Mutational analysis of a nanobody against a Eubacteriales family 2 glycosyltransferase

An aspartate on one helix, flanked by an isoleucine and an arginine on neighbouring turns, marked the site studied on this family 2 glycosyltransferase from Eubacteriales. The binder was a 113-residue nanobody, and both chains are numbered sequentially. All structures and binding outcomes were predictions, with no experimental measurements behind them.

Target sequence: MKPLISVIVPIYKVEKYLAICVDSLLRQSYGNLEVILVDDGSPDECPAICDKYQNKDNRIKVIHKKNGGLSDARNVGLDIAQGEYVAFVDSDDFVDEDYIYKLYNALQQNRTSIAVCGSNMCDSG

Starting nanobody: QVQLQESGGGLVQAGGSLRLSCAASGNSFILLYIGWYRQAPGKEREFVAAITWSDITFYADSVKGRFTISRDNAKNTVYLQMNSLKPEDTAVYYCASLGGRYWGQGTQVTVSS

Predicted structure:
């Protein structure tokens, strides 16, 4: 049995990239996920995008909070995480379909590095 | 390696319809986010519509209710159905992947009065 992994995604002013990030997580080969979207009081379309995803996939959990910065948003996500393992993913990035699986394998081997998995950057313009 | 190819452009009378296609090939992420953009003569390129992998759609206000974006994953193709076309819709239409990381060559749409 694969354990539940919580993926925490802090979100602020990334409306151009958010959907790409979230869909890359929902497509993971490692399927037993909860994806916690922490809207850090984003003034753009991000809050609405988060709510659309929550309605589309029951692995999505959304928290809307007052802006408090990256560390505060991560802590809010950690407070509700139910997974045996936790990963953080930046909302302006997306990951290869085996990213979580490779991370899980690295954690099983007591390795601390997660940087060897492939990833692609969104166009930062 | 990544390729986006637009097709379906042409000349159409005002009030008419066209369907544009964007055929994609390359890596498995190219279809995560496909957008249509357009550029009229003497103007800057502007956003038209986009579709995400989860079929969430976005539209520019100028095309809402007239244009519909959709996709066929079996064909790796995204469509833009353009109805009730107006002369101001005349432009070169481009598809782009991943928020503009990859661009097609464009297809001309001309709407006559």
């Amino acid at each position: 049995m694969k354990p539940l992994i919580s993926v925490i995604v802090p979100i602020y002013k990334v409306e151009k990239y958010l959907a790409i990030c979230v869909d890359s997580l929902l497509r993971q080969s490692y399927g037993n996920l909860e994806v916690i979207l922490v809207d850090d009081g984003s003034p753009d379309e991000c809050p609405a995008i988060c709510d659309k995803y929550q309605n589309k996939d029951n692995r999505i959990k959304v928290i809307h909070k007052k802006n408090g910065g990256l560390s505060d948003a991560r802590n809010v996500g950690l407070d509700i995480a139910q997974g045996e393992y936790v990963a953080f993913v930046d909302s302006d990035d997306f990951v290869d379909e085996d990213y979580i699986y490779k991370l899980y394998n690295a954690l099983q081997q007591n390795r601390t590095s997660i940087a060897v998995c492939g990833s692609n950057m969104c166009d930062s313009g | 390696q990544v390729q986006l190819q637009e097709s379906g452009g042409g000349l159409v009378q005002a009030g008419g319809s066209l369907r544009l296609s964007c055929a994609a090939s390359g890596n498995s992420f190219i279809l995560l986010y496909i957008g249509w953009y357009r550029q009229a003569p003497g103007k800057e390129r502007e956003f038209v519509a986009a579709i995400t992998w989860s079929d969430i759609t976005f539209y520019a206000d100028s095309v809402k209710g007239r244009f519909t974006i959709s996709r066929d994953n079996a064909k790796n193709t995204v469509y833009l159905q353009m109805n009730s076309l107006k002369p101001e819709d005349t432009a070169v239409y481009y598809c782009a992947s991943l928020g503009g990381r990859y661009w097609g060559q464009g297809t001309q749409v001309t709407v006559s009065s």

In the starting model, that aspartate, D23, formed hydrogen bonds with the nanobody's W53 and S54 in CDR2. L32 in CDR1 lay against the target's I20, D23, S24 and R27, while L98 in CDR3 bridged the target's I20 and F94. Each candidate carried several nanobody mutations and was compared with the parent sequence, the best design up to that point.

(1) The S54T+G100L+R101N variant was predicted to underperform the parent sequence by a wide margin. No reliable complex emerged. S54 had hydrogen-bonded to the target's D23 and K56, and threonine's extra methyl may have crowded them. In CDR3, however, R101 had bonded to the backbone of the target's M121 and G100 had lacked a steady contact, so the cause remained unresolved.

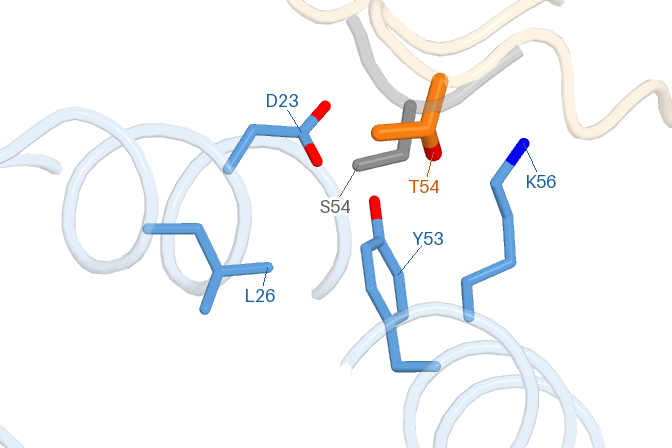
S54T beside target D23, Y53 and K56, with the old side chain gray, the new one orange and target residues blue. These views use one predicted model apiece and draw its polar contacts as dashes; the text follows the consensus of the predictions, so the two can differ.

(2) In the presence of F29N+Y33L+T52A, predicted binding appeared greatly enhanced. F29 had rested on the target's F94, V95 and D96; asparagine kept the F94 contact and added a hydrogen bond to the target's R27, plausibly suiting this partly charged surface better. L33 retained tyrosine's contact with the target's I20, position 52 remained marginal, and the nanobody's F58 gained packing on target A19. All three mutations were carried forward, their separate contributions unknown.

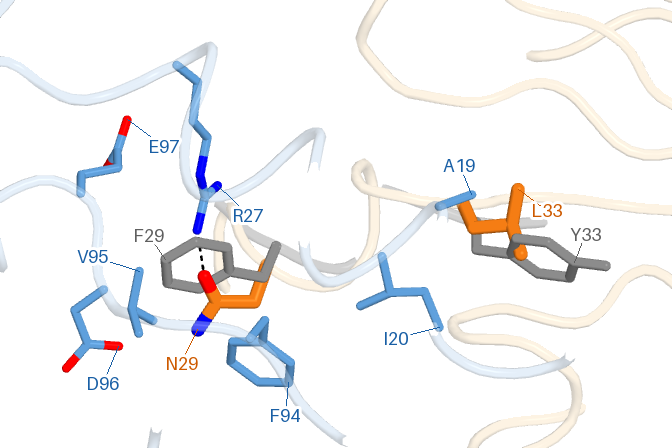
F29N and Y33L with target I20, R27, F94 and D96.

(3) Engineered into the parent sequence, N29Y+A52K+L98F was predicted to loosen binding severely. The variant could not be placed with confidence. Tyrosine replaced the amide bonded to the target's R27, lysine introduced length and charge near target D23 and Y53, and phenylalanine enlarged the side chain between target I20 and F94. Crowding was possible at any of the three.

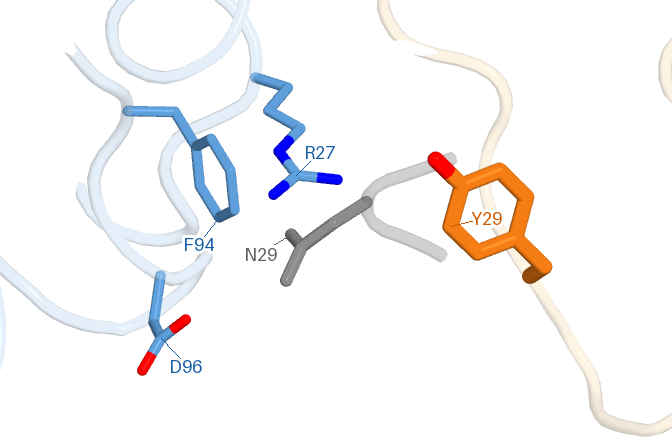
N29Y, overlaid on the parent pose, with target R27, F94 and D96.

(4) In silico, S28N+S54E+I56L was expected to lower affinity sharply. Its pose was uncertain. S28 had hydrogen-bonded to the target's R27 and E97, and I56 had packed on target K52, Y53 and K56. Glutamate at 54 was a chemically plausible culprit, since it replaced a hydroxyl bonded to the target's D23 with a like charge.

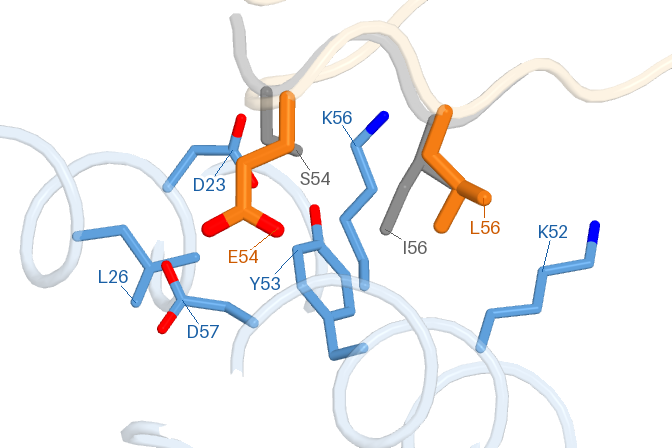
S54E and I56L, overlaid on the parent pose, with target D23, K52, Y53 and K56.

(5) The I56V+G99A variant was predicted to bind more strongly than the parent sequence. The shorter valine kept the target's Y53 and K56 but lost K52. In CDR3, G99 had only grazed the target's I20, whereas alanine packed on target Y17. That added nonpolar contact may have explained the gain, although it was not tested alone. Both mutations were retained.

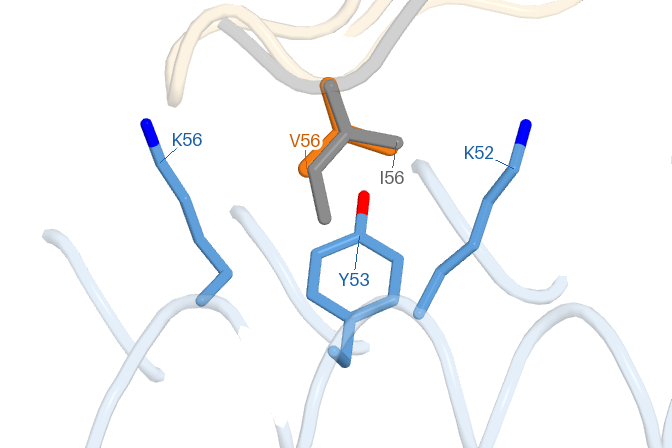
I56V with target K52, Y53 and K56.

(6) For L31G+D55E+V56I, the predicted binding outlook was positive. Restoring isoleucine recovered packing on the target's K52, presumably through the hydrocarbon stretch of the lysine. Neither residue at 31 held a steady contact, and both acids at 55 merely brushed the target's K56, so contacts did not explain any effect of those two mutations. This candidate became the parent sequence.

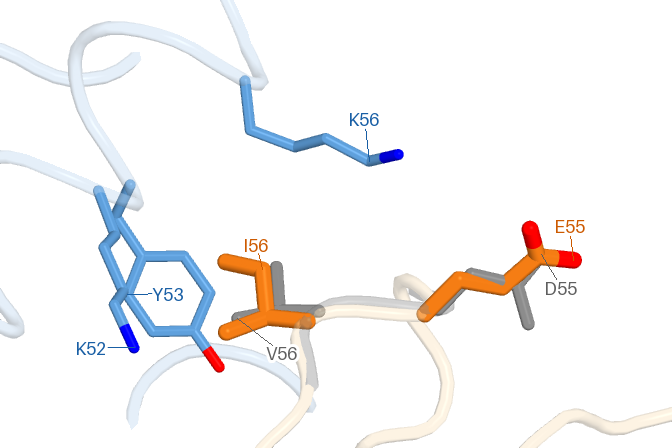
V56I and D55E with target K52, Y53 and K56.

(7) The L32W+F58L+R101L variant fell far short of the parent sequence in predicted binding. No dependable pose was found. L32 had been enclosed by the target's I20, D23, S24, R27 and F94, probably leaving little room for an indole. F58L also shortened the side chain covering target A19 and I49, while R101 had by now been only grazing target F94.

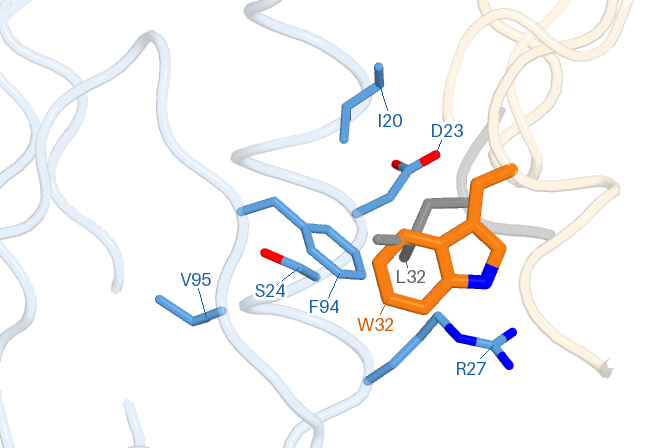
L32W with target I20, D23, S24, R27 and F94.

(8) With L98I+A99R present, modelled binding appeared greatly diminished. Isoleucine kept the target's F94 but lost I20, suggesting that the branching of leucine mattered. A99 had packed on target K16 and Y17; arginine exchanged Y17 for I20 and brought a positive charge near K16. In CDR2, I56 lost its packing on target K56, and T57 its backbone hydrogen bond to target K52.

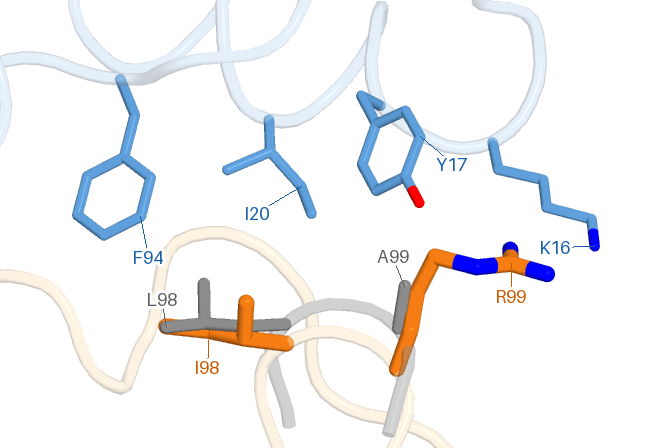
A99R and L98I with target K16, Y17, I20 and F94.

(9) Introducing S28H+I56L+R101L was predicted to weaken binding substantially. The complex could not be modelled confidently. Histidine added bulk where S28 had made a backbone hydrogen bond to the target's R27, and R101L removed a peripheral charge. Unlike isoleucine and valine, leucine is not β-branched and may have fitted target Y53 and K56 less well, though it was never tested alone.

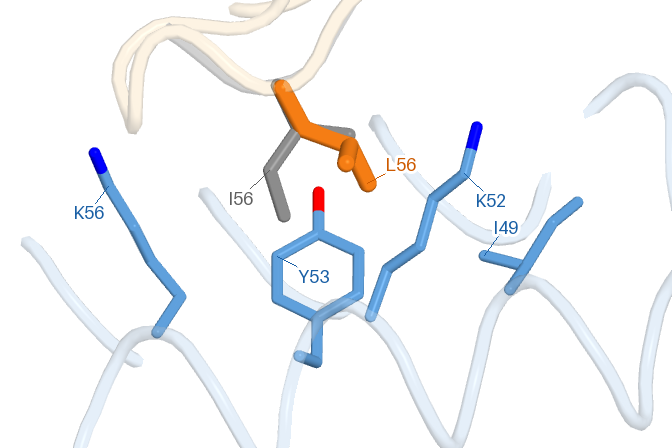
I56L, overlaid on the parent pose, with target K52, Y53 and K56.

(10) By computation, S28A+N29V+R101I was expected to reduce affinity markedly. No convincing arrangement was obtained. The parent's N29 had hydrogen-bonded to both R27 and D96 of the target, which a valine side chain cannot do. That loss was easier to rationalise than the other two, since S28 had bonded through a backbone interaction and R101 had contributed little contact.

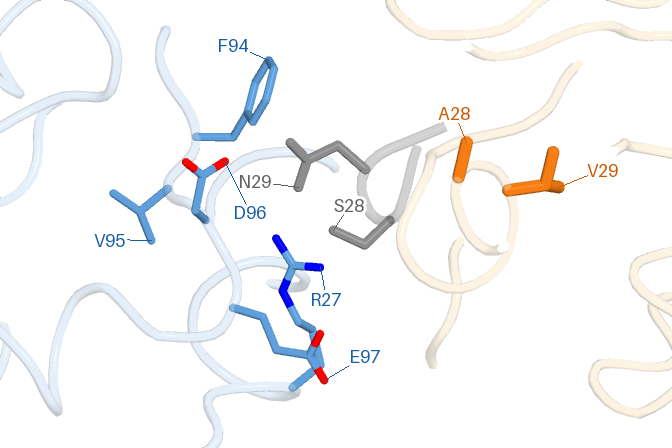
N29V and S28A, overlaid on the parent pose, with target R27, F94 and D96.

(11) The S28A+E55A+R101N variant was predicted to bind far less strongly than the parent sequence. A28 preserved the backbone hydrogen bond to the target's R27, while positions 55 and 101 lost only glancing contacts with target K56 and F94. These direct changes hardly explained the result. However, the unmutated L98 lost both target I20 and F94 as A99 gained I20, suggesting that CDR3 had shifted.

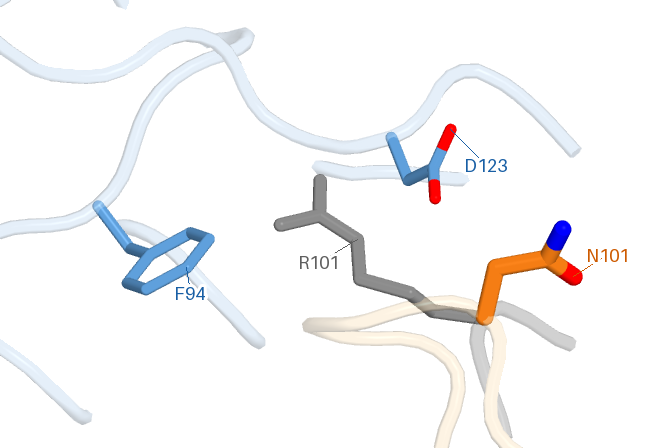
R101N with target F94 and D123.

(12) The computed outlook for L32D+L98Y was strongly negative. D32 formed a salt bridge with the target's R27 but gave up leucine's broad packing, and Y98 kept target I20 while losing F94. The nanobody's N29 lost both hydrogen bonds, and W53 lost its contact with target L26. Neither the salt bridge nor a new bond from S54 to target Y53 compensated, consistent with a need for nonpolar packing here.

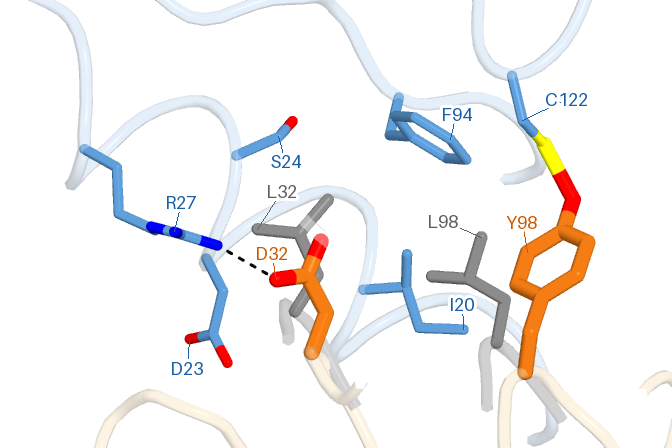
L32D and L98Y with target I20, R27 and F94.

(13) In predicted binding, S28A+L32F+A52S trailed the parent sequence by a large margin. Its placement was unreliable. S28A had been compatible with a bound pose in candidate 11, and A52 had only skimmed the target's A19, D23 and Y53. Suspicion therefore fell on phenylalanine, whose rigid ring may not have fitted the space leucine occupied between target I20 and R27.

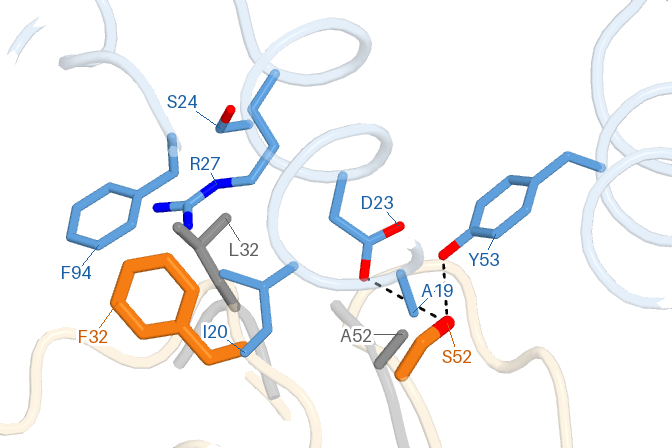
L32F and A52S with target A19, I20, D23, R27 and Y53.

(14) Under A52G+W53K+S54R, predicted binding appeared much reduced. The model gave no trustworthy pose. W53 had packed on the target's D23, L26 and R27 and, like S54, had made a backbone hydrogen bond to D23. Two positive residues might seem to complement that aspartate, but they removed the ring and hydroxyl and placed charge near target R27 and K56. Glycine may also have loosened the loop.

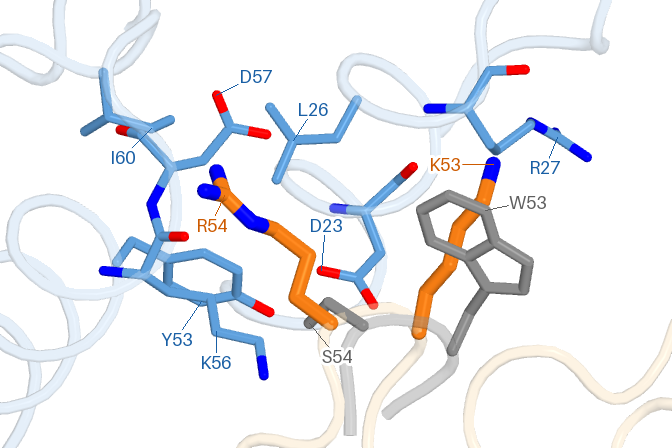
W53K and S54R, overlaid on the parent pose, with target D23, L26, R27 and K56.

(15) Built into the parent sequence, S28A+W53T+S54D was predicted to impair binding heavily. The interface could not be defined. Alongside the small change at 28, threonine offered far less surface than tryptophan to the target's L26 and R27, and aspartate would have faced the like charge of target D23.

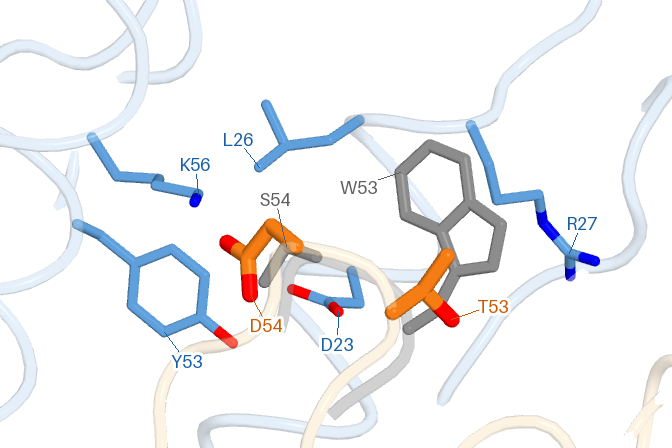
W53T and S54D, overlaid on the parent pose, with target D23, L26, R27 and K56.

(16) In silico, N29L+L32H was expected to lower affinity considerably. No credible complex resulted. The pair reversed the polarity of two CDR1 positions: leucine could not reproduce asparagine's hydrogen bonds to the target's R27 and D96, and histidine put a polar ring where leucine had met target I20 and F94.

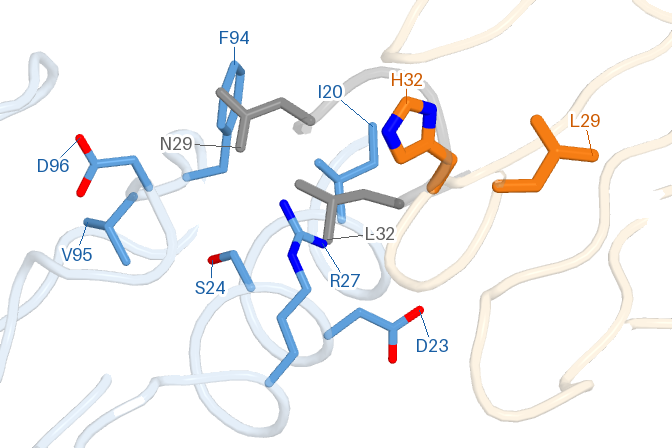
L32H and N29L with target I20, R27, F94 and D96.

The best design overall was candidate 6, which differed from the start by F29N+L31G+Y33L+T52A+D55E+G99A. It had a confidently modelled interface and far better predicted binding than the starting nanobody.

Final nanobody: QVQLQESGGGLVQAGGSLRLSCAASGNSNIGLLIGWYRQAPGKEREFVAAIAWSEITFYADSVKGRFTISRDNAKNTVYLQMNSLKPEDTAVYYCASLAGRYWGQGTQVTVSS

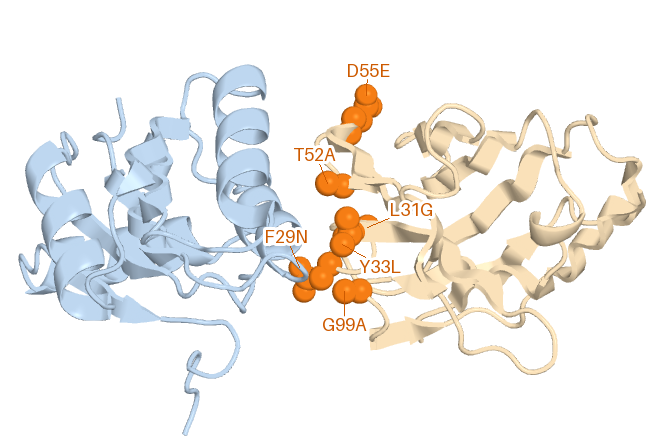
The final complex, with the target pale blue, the nanobody pale orange and side chains differing from the start as orange spheres.

Because mutations came in groups, the preferences at individual positions remained inferences. The predictions favored aliphatic packing around the target's I20, supplied by nanobody L32, L33 and L98, with L32 and L98 also reaching target F94. They favored a small amide at nanobody position 29 for target R27 and D96, beside the backbone hydrogen bond from S28. Around target D23, they favored the broad ring of W53 and the small hydroxyl of S54. The edges were completed by β-branched I56 on target K52, Y53 and K56, aromatic F58 on target A19 and I49, and small A99 on target K16 and Y17.

The predictions disfavored variants with rings or an acid at nanobody position 32, replacements for W53, S54 or L98, leucine at 56, arginine at 99, or a return to hydrophobic residues at 29. Every candidate that replaced S28 or R101 also fared poorly, so even residues with few side-chain contacts could not be assumed free to change.